Nanobody mutants against an NtrC family response regulator

The target was a DNA-binding response regulator of the NtrC family.

Target sequence: MLIGSARLSRTDENAITMSYNFQGKQILVLEDDALLAMDMEDFLSDLGVNVVGPVSHIGAALEKINATDLDGAVIDLNLRGELSFPVIEELKAANIPFVICSGYAEIPGVRAQLDGLTVVSKPCDFDNLSHVLANEFLLTN

Starting nanobody (VHH), numbered sequentially along the chain: QLQLVESGGGLVQAGGSMRLSCAASRNDTIMWMGWHRQAPGKQRELVAKIVGVIPVFADSVKGRFTISRDNTKNTVYLQMNSLKVEDTAVYYCAASLIGEGPWYWGQGTQVTVSS

Folding the sequences together gives this model.
Amino acid sequence: MLIGSARLSRTDENAITMSYNFQGKQILVLEDDALLAMDMEDFLSDLGVNVVGPVSHIGAALEKINATDLDGAVIDLNLRGELSFPVIEELKAANIPFVICSGYAEIPGVRAQLDGLTVVSKPCDFDNLSHVLANEFLLTN
Amino acid sequence: QLQLVESGGGLVQAGGSMRLSCAASRNDTIMWMGWHRQAPGKQRELVAKIVGVIPVFADSVKGRFTISRDNTKNTVYLQMNSLKVEDTAVYYCAASLIGEGPWYWGQGTQVTVSS
């Protein structure tokens, strides 16, 4: 079944990026670094996303998940030493797709808990991130 | 400072095609590159841009124009097909850098579509 803006046309894999449509998607951003949050918000807005947040801590993220019909989330794994697993668990329970942003040093310590999840290394390469977001948010429904 | 150098442009008959190129002097922090246009008496408007690897188009050009960037991200190309007289405008290359507020603009190149 092909539904939504990510439907593949007769064109090859090179055309997939030209058919992606983020316009109007509600995407939560959880990031505690204000400059990175601004960069992420600008990037997503340029894709046409309606950014939810950005929020900087777990409690605010959980409130947004409960209050908003989210199409996806971009979640920082480490929020000043507090790991965002409560947010990850809530997103899973709500069937909201998400991408985890993580620093290299963090991944070895939590690798088993991240198994099967989509993780992007910080600092985020927006070329790579746009591809990952398209695959995670647009192609999987 | 980022410098944007456009090439291409000129006169073309309606129904024809034209390709614009824009080379950036540096590219290591680019959030998006693309094209805006300004017809006489109108405001500058988005034509197409690449955000990360995702193209974004104005509705008026969807299906007629394509945009691509080479693997180095130094040069963006706008392929304009099925041109209409209303596509006549000065076309400006533009770019936004990560973490910077002001956009960068090229000097513009005239595209004239004759009936």

Every structure and every effect on binding described here came from computation, and none was measured in an experiment.

1. G52→N, in the nanobody's CDR2, was predicted to weaken binding greatly. The glycine had grazed target residues F43, F126, D127 and S130, whereas the asparagine mutant could not be placed on the target with confidence. The loop probably approached the surface too closely there to accommodate a side chain. The starting design remained the incumbent.

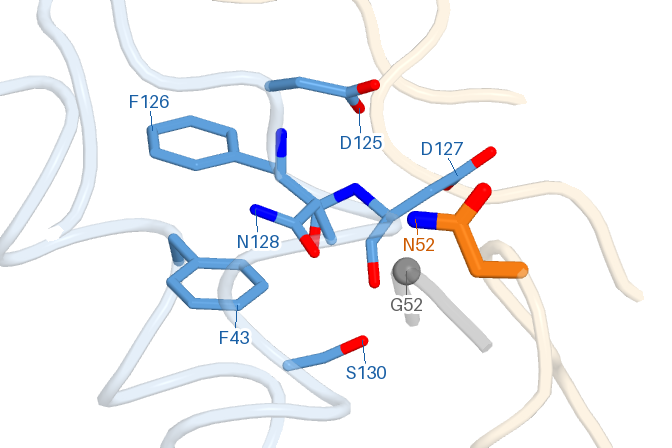
G52→N overlaid on the earlier pose near target F43, F126, D127 and S130, with the old residue in gray, the new in orange and the target's residues in blue. The close-ups each come from a single predicted structure, whose polar contacts are dashed; only those that persist from model to model count as bonds in the text.

2. V53→K, at the next CDR2 position, made a much poorer predicted binder. Valine had rested against target D127 and H131 while its backbone hydrogen-bonded to S130. Lysine might have been expected to pair with the aspartate, but no reliable complex emerged, suggesting that compact, branched packing mattered more here than complementary charge.

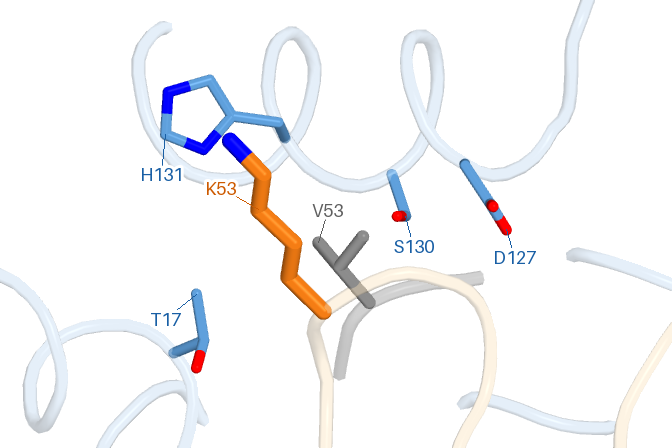
V53→K superimposed on the earlier pose, with target T17, D127, S130 and H131.

3. V56→D, also in CDR2, came out far behind in the prediction. The valine had made only glancing contact with target D46, and the mutant had no dependable binding mode. A plausible cause was repulsion between the new carboxylate and D46, which also formed a salt bridge with binder K49.

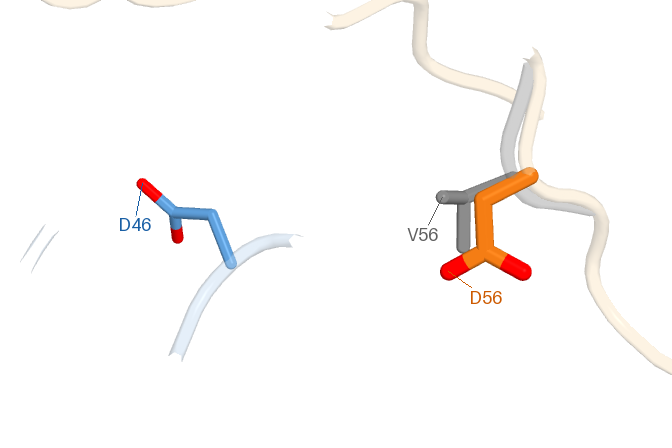
V56→D laid onto the earlier pose beside target D46.

4. I54→S, in CDR2, was predicted to diminish binding sharply. Isoleucine had nestled against target Y20, F22, L47 and S130, a largely hydrophobic patch. With serine the nanobody's placement became uncertain, presumably because a small polar side chain could not cover that surface.

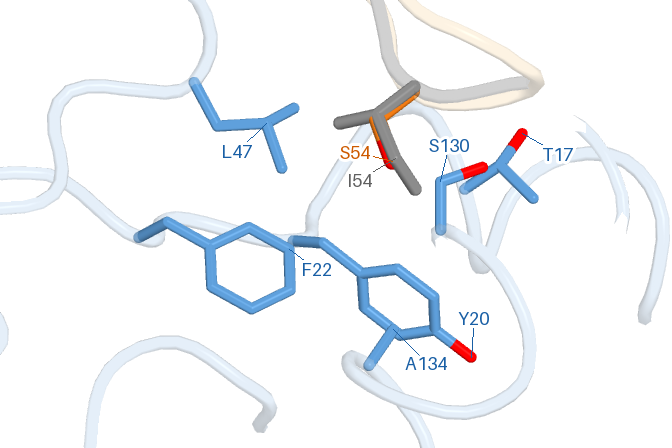
I54→S overlaid on the earlier pose, among target residues including Y20, F22, L47 and S130.

5. G99→R, in CDR3, was predicted to strengthen binding greatly. Glycine had offered only a backbone hydrogen bond to target D39. Arginine lay against L35 and D39 and formed a salt bridge with the latter, apparently exploiting both its aliphatic stem and its charged tip. The nanobody shifted and binder W32 lost its hydrogen bond to target D46, but the gain evidently outweighed that loss. This mutant became the incumbent.

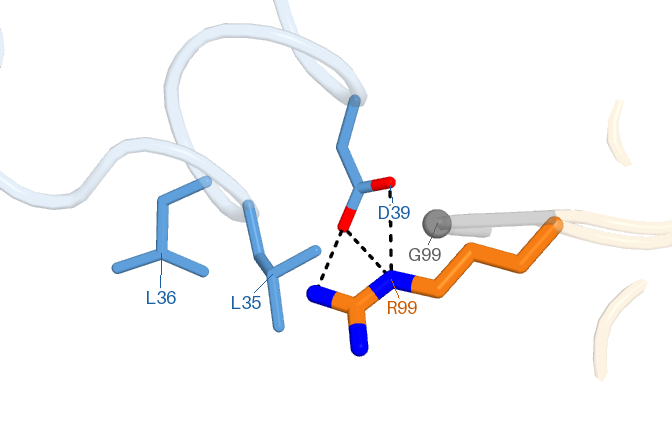
G99→R with target L35, L36 and D39.

6. Adding S96→K in CDR3 gave a better predicted binder. Serine had made no persistent contact with the target, while the longer lysine reached target D46 and joined binder K49 in pairing with it. The pose moved again, and the hydrogen bond from binder W32 to D46 returned. Extra positive charge seemed to suit this acidic helix, and the mutation was carried forward with R99.

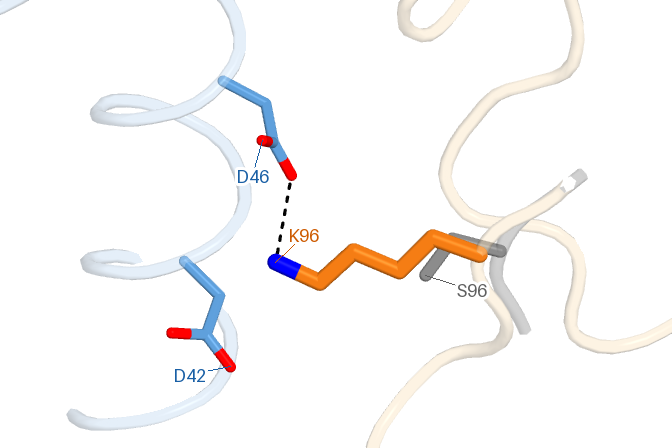
S96→K with target D42 and D46.

7. G52→P, back in CDR2, was predicted to be deleterious. Proline packed against target F43, F126 and D127, which glycine had only brushed, but the nanobody repositioned and the backbone of its V53 lost the hydrogen bond to target S130. The added packing seemed to come at the expense of the loop's close fit. The incumbent kept its glycine.

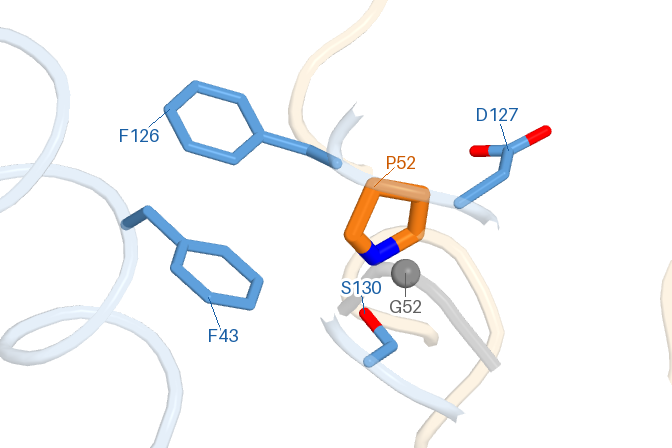
G52→P with target F43, F126, D127 and S130.

8. T29→G, in CDR1, came out ahead in the prediction. Neither residue touched the target consistently, so the contacts did not explain the gain. Glycine may have let the loop settle more comfortably around the binder's nearby M31 and W32, though that was conjecture. The incumbent now carried T29→G + S96→K + G99→R.

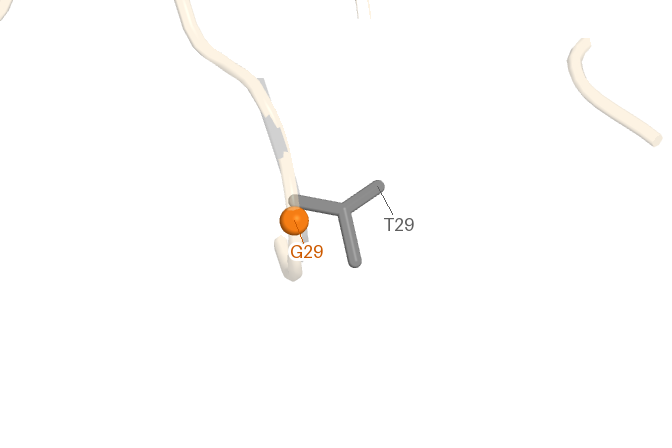
T29→G, with no target residue near enough to be drawn.

9. K96→F was predicted to weaken binding severely. It removed the CDR3 lysine's salt bridge to target D46, and no convincing pose was found for the mutant. Because serine had supported a complex without that bridge, the lost charge was probably only part of the cause. A bulky nonpolar ring may also have fitted badly beside the acidic helix. Lysine was retained.

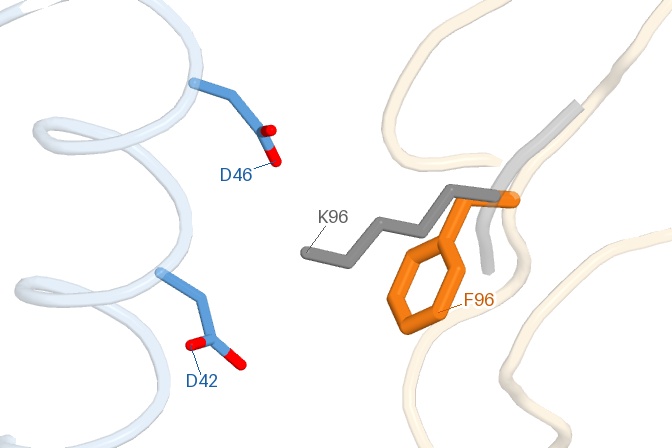
K96→F superimposed on the earlier pose near target D42 and D46.

10. F57→T, in CDR2, was essentially neutral in the prediction. Neither phenylalanine nor threonine made a lasting contact with the target, consistent with a position outside the interface that could tolerate a considerable change in size. The mutation was not carried forward.

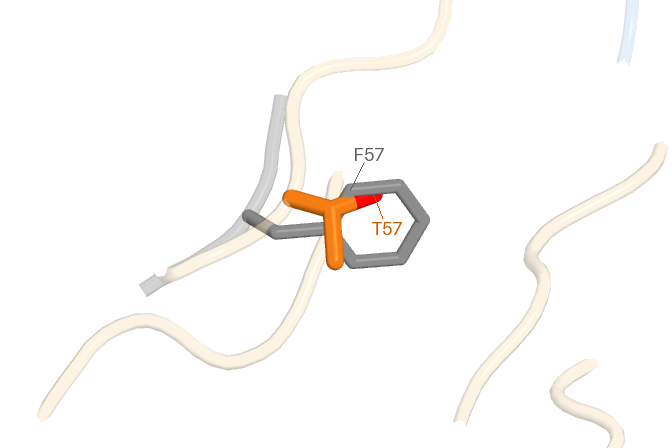
F57→T, with no target residue within drawing distance.

11. G52→H produced a far poorer predicted binder than the incumbent. In place of glycine's light touch, histidine pressed against target F43, F126 and D127 and hydrogen-bonded to D127, while binder I54 picked up contact with target Y20. However, binder V53 lost both its packing and its backbone hydrogen bond with target S130, and the nanobody's framework residue R69 lost its salt bridge to target D127. The ring appeared to displace interactions worth more than those it made.

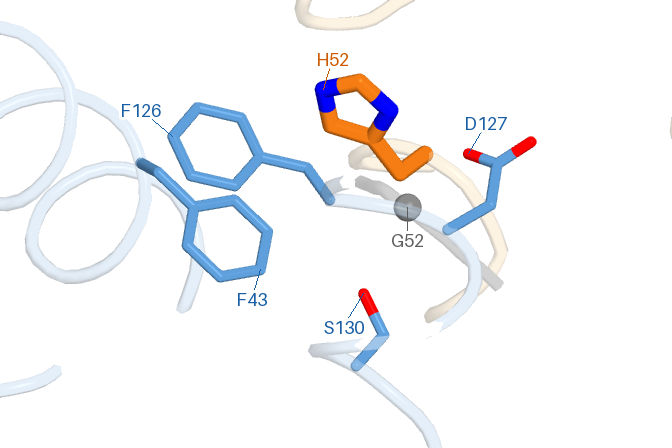
G52→H among target F43, F126, D127 and S130.

12. R99→L, in CDR3, was predicted to diminish binding greatly. Leucine still packed against target L35 and D39, but a backbone hydrogen bond to D39 replaced the salt bridge. Binder K96 also lost its bridge to target D46. Added packing of binder M31 against target D39, and of binder I54 against target Y20, did not compensate. This suggested that arginine's charge mattered beyond its bulk, and R99 stayed.

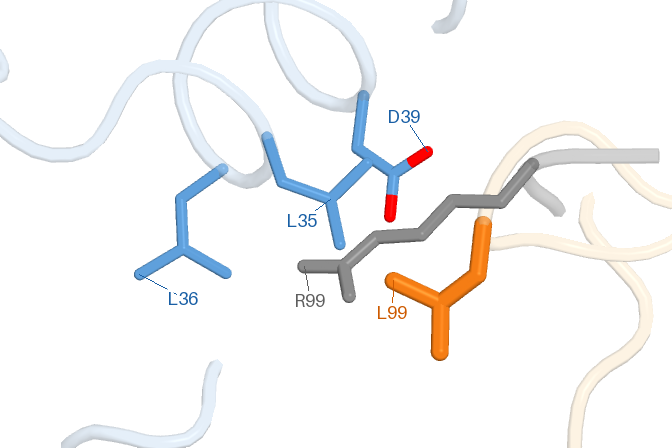
R99→L beside target L35, L36 and D39.

13. With G52→E, the nanobody fell far behind the incumbent in the prediction. Where glycine had skimmed target F43, F126, D127 and S130, glutamate yielded no trustworthy complex. Repulsion from D127 could have contributed, but uncharged replacements had also fared badly, making crowding the likelier common cause.

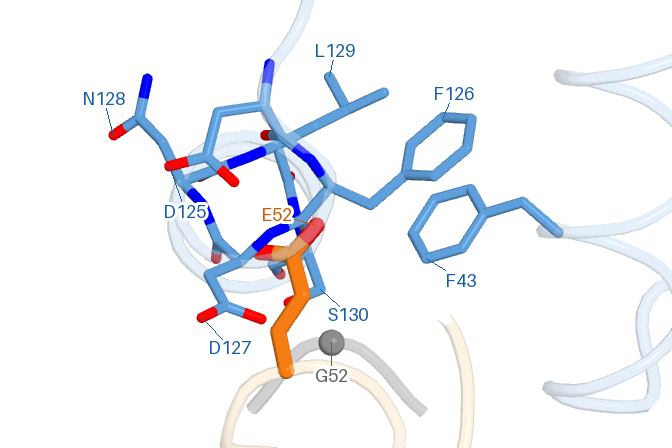
G52→E laid onto the earlier pose, near target residues including F43, D125, F126, D127 and S130.

14. I54→H was predicted to be strongly deleterious. In the incumbent, this CDR2 isoleucine sat against target F22, L47 and S130, and with histidine the binding mode was left unresolved. Histidine offered much more bulk than serine had, so together the two mutants suggested that the patch needed a nonpolar side chain of suitable shape, with volume alone being insufficient.

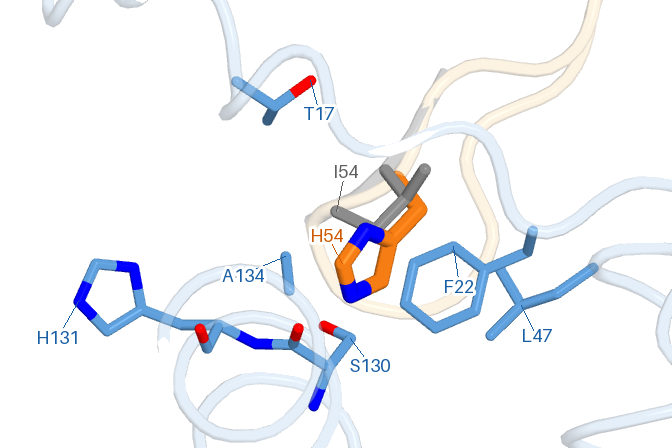
I54→H overlaid on the earlier pose, with target residues including F22, L47, S130 and A134.

15. G52→T likewise made a much poorer predicted binder. The glycine's slight contacts with target F43, F126, D127 and S130 gave way to a complex that could not be modelled reliably. Threonine is fairly small, but it branches right next to the backbone, where this loop seemed to have little room.

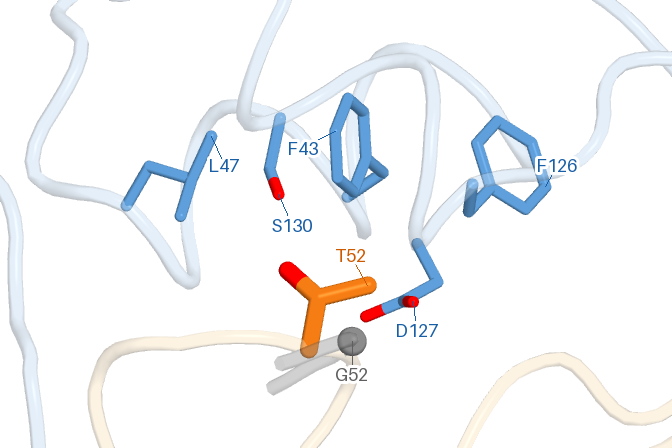
G52→T with target F43, L47, F126, D127 and S130.

16. W32→N, in CDR1, was predicted to weaken binding by a wide margin. In the incumbent, the tryptophan packed against target D46, and asparagine exchanged that packing for a hydrogen bond to the same residue. A small amide apparently could not replace the broad indole surface, which may also have sheltered the salt bridges to D46. The incumbent was unchanged.

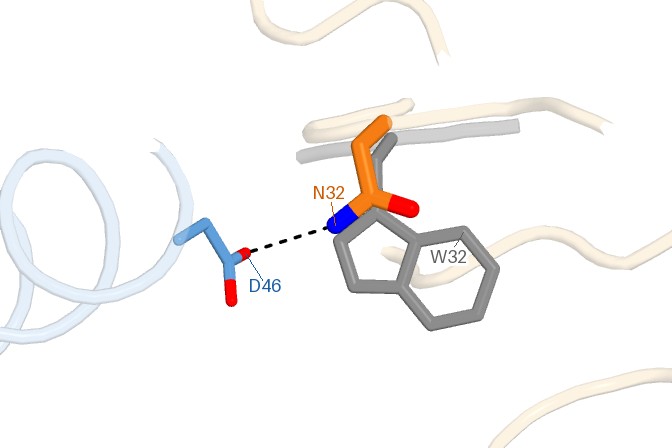
W32→N next to target D46.

The best design overall was mutant 8, carrying T29→G + S96→K + G99→R. It was a far better predicted binder than the starting nanobody, and its interface was modelled with confidence.

Final sequence: QLQLVESGGGLVQAGGSMRLSCAASRNDGIMWMGWHRQAPGKQRELVAKIVGVIPVFADSVKGRFTISRDNTKNTVYLQMNSLKVEDTAVYYCAAKLIREGPWYWGQGTQVTVSS

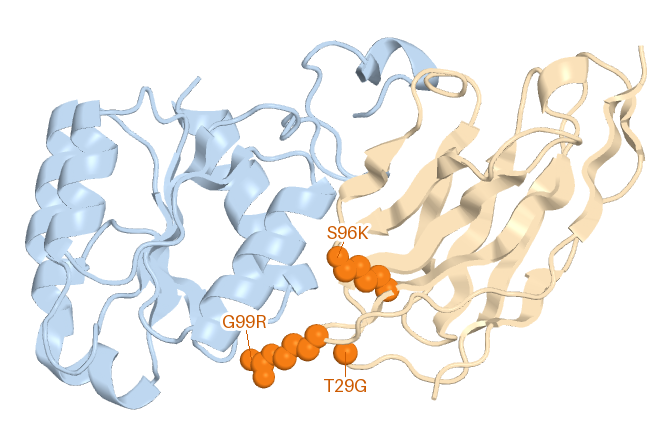
The whole final complex, with the target in pale blue, the nanobody in pale orange and the mutated residues G29, K96 and R99 as orange spheres.

Taken together, the predictions favored a binder that met the target's acidic helix with long, positively charged side chains. Binder R99 paired with target D39 while covering L35, and binder K49 and K96 both paired with target D46, against which binder W32 supplied a large aromatic face. The mutations to avoid on this side were those that put a hydrophobic residue at binder position 96 or 99, an acid at 56, or a small polar residue at 32.

In CDR2, the predictions favored branched aliphatic side chains and a close backbone approach. Binder I54 covered target F22 and L47, and binder V53 lay along target D127, S130 and H131 with its backbone bonded to S130. The polar or charged replacements tried at these two positions were heavily disfavored. Binder position 52 was best left as glycine, since every substitution tried came out behind, even those that added contacts.

The modelled interface also rested on hydrophobic packing by binder M31, V51 and I98 around target F43, L47 and F126, and on the salt bridge from binder R69 to target D127, although none of these positions was mutated. Away from the contacts, the predictions preferred glycine to threonine at binder position 29 and accepted either phenylalanine or threonine at 57.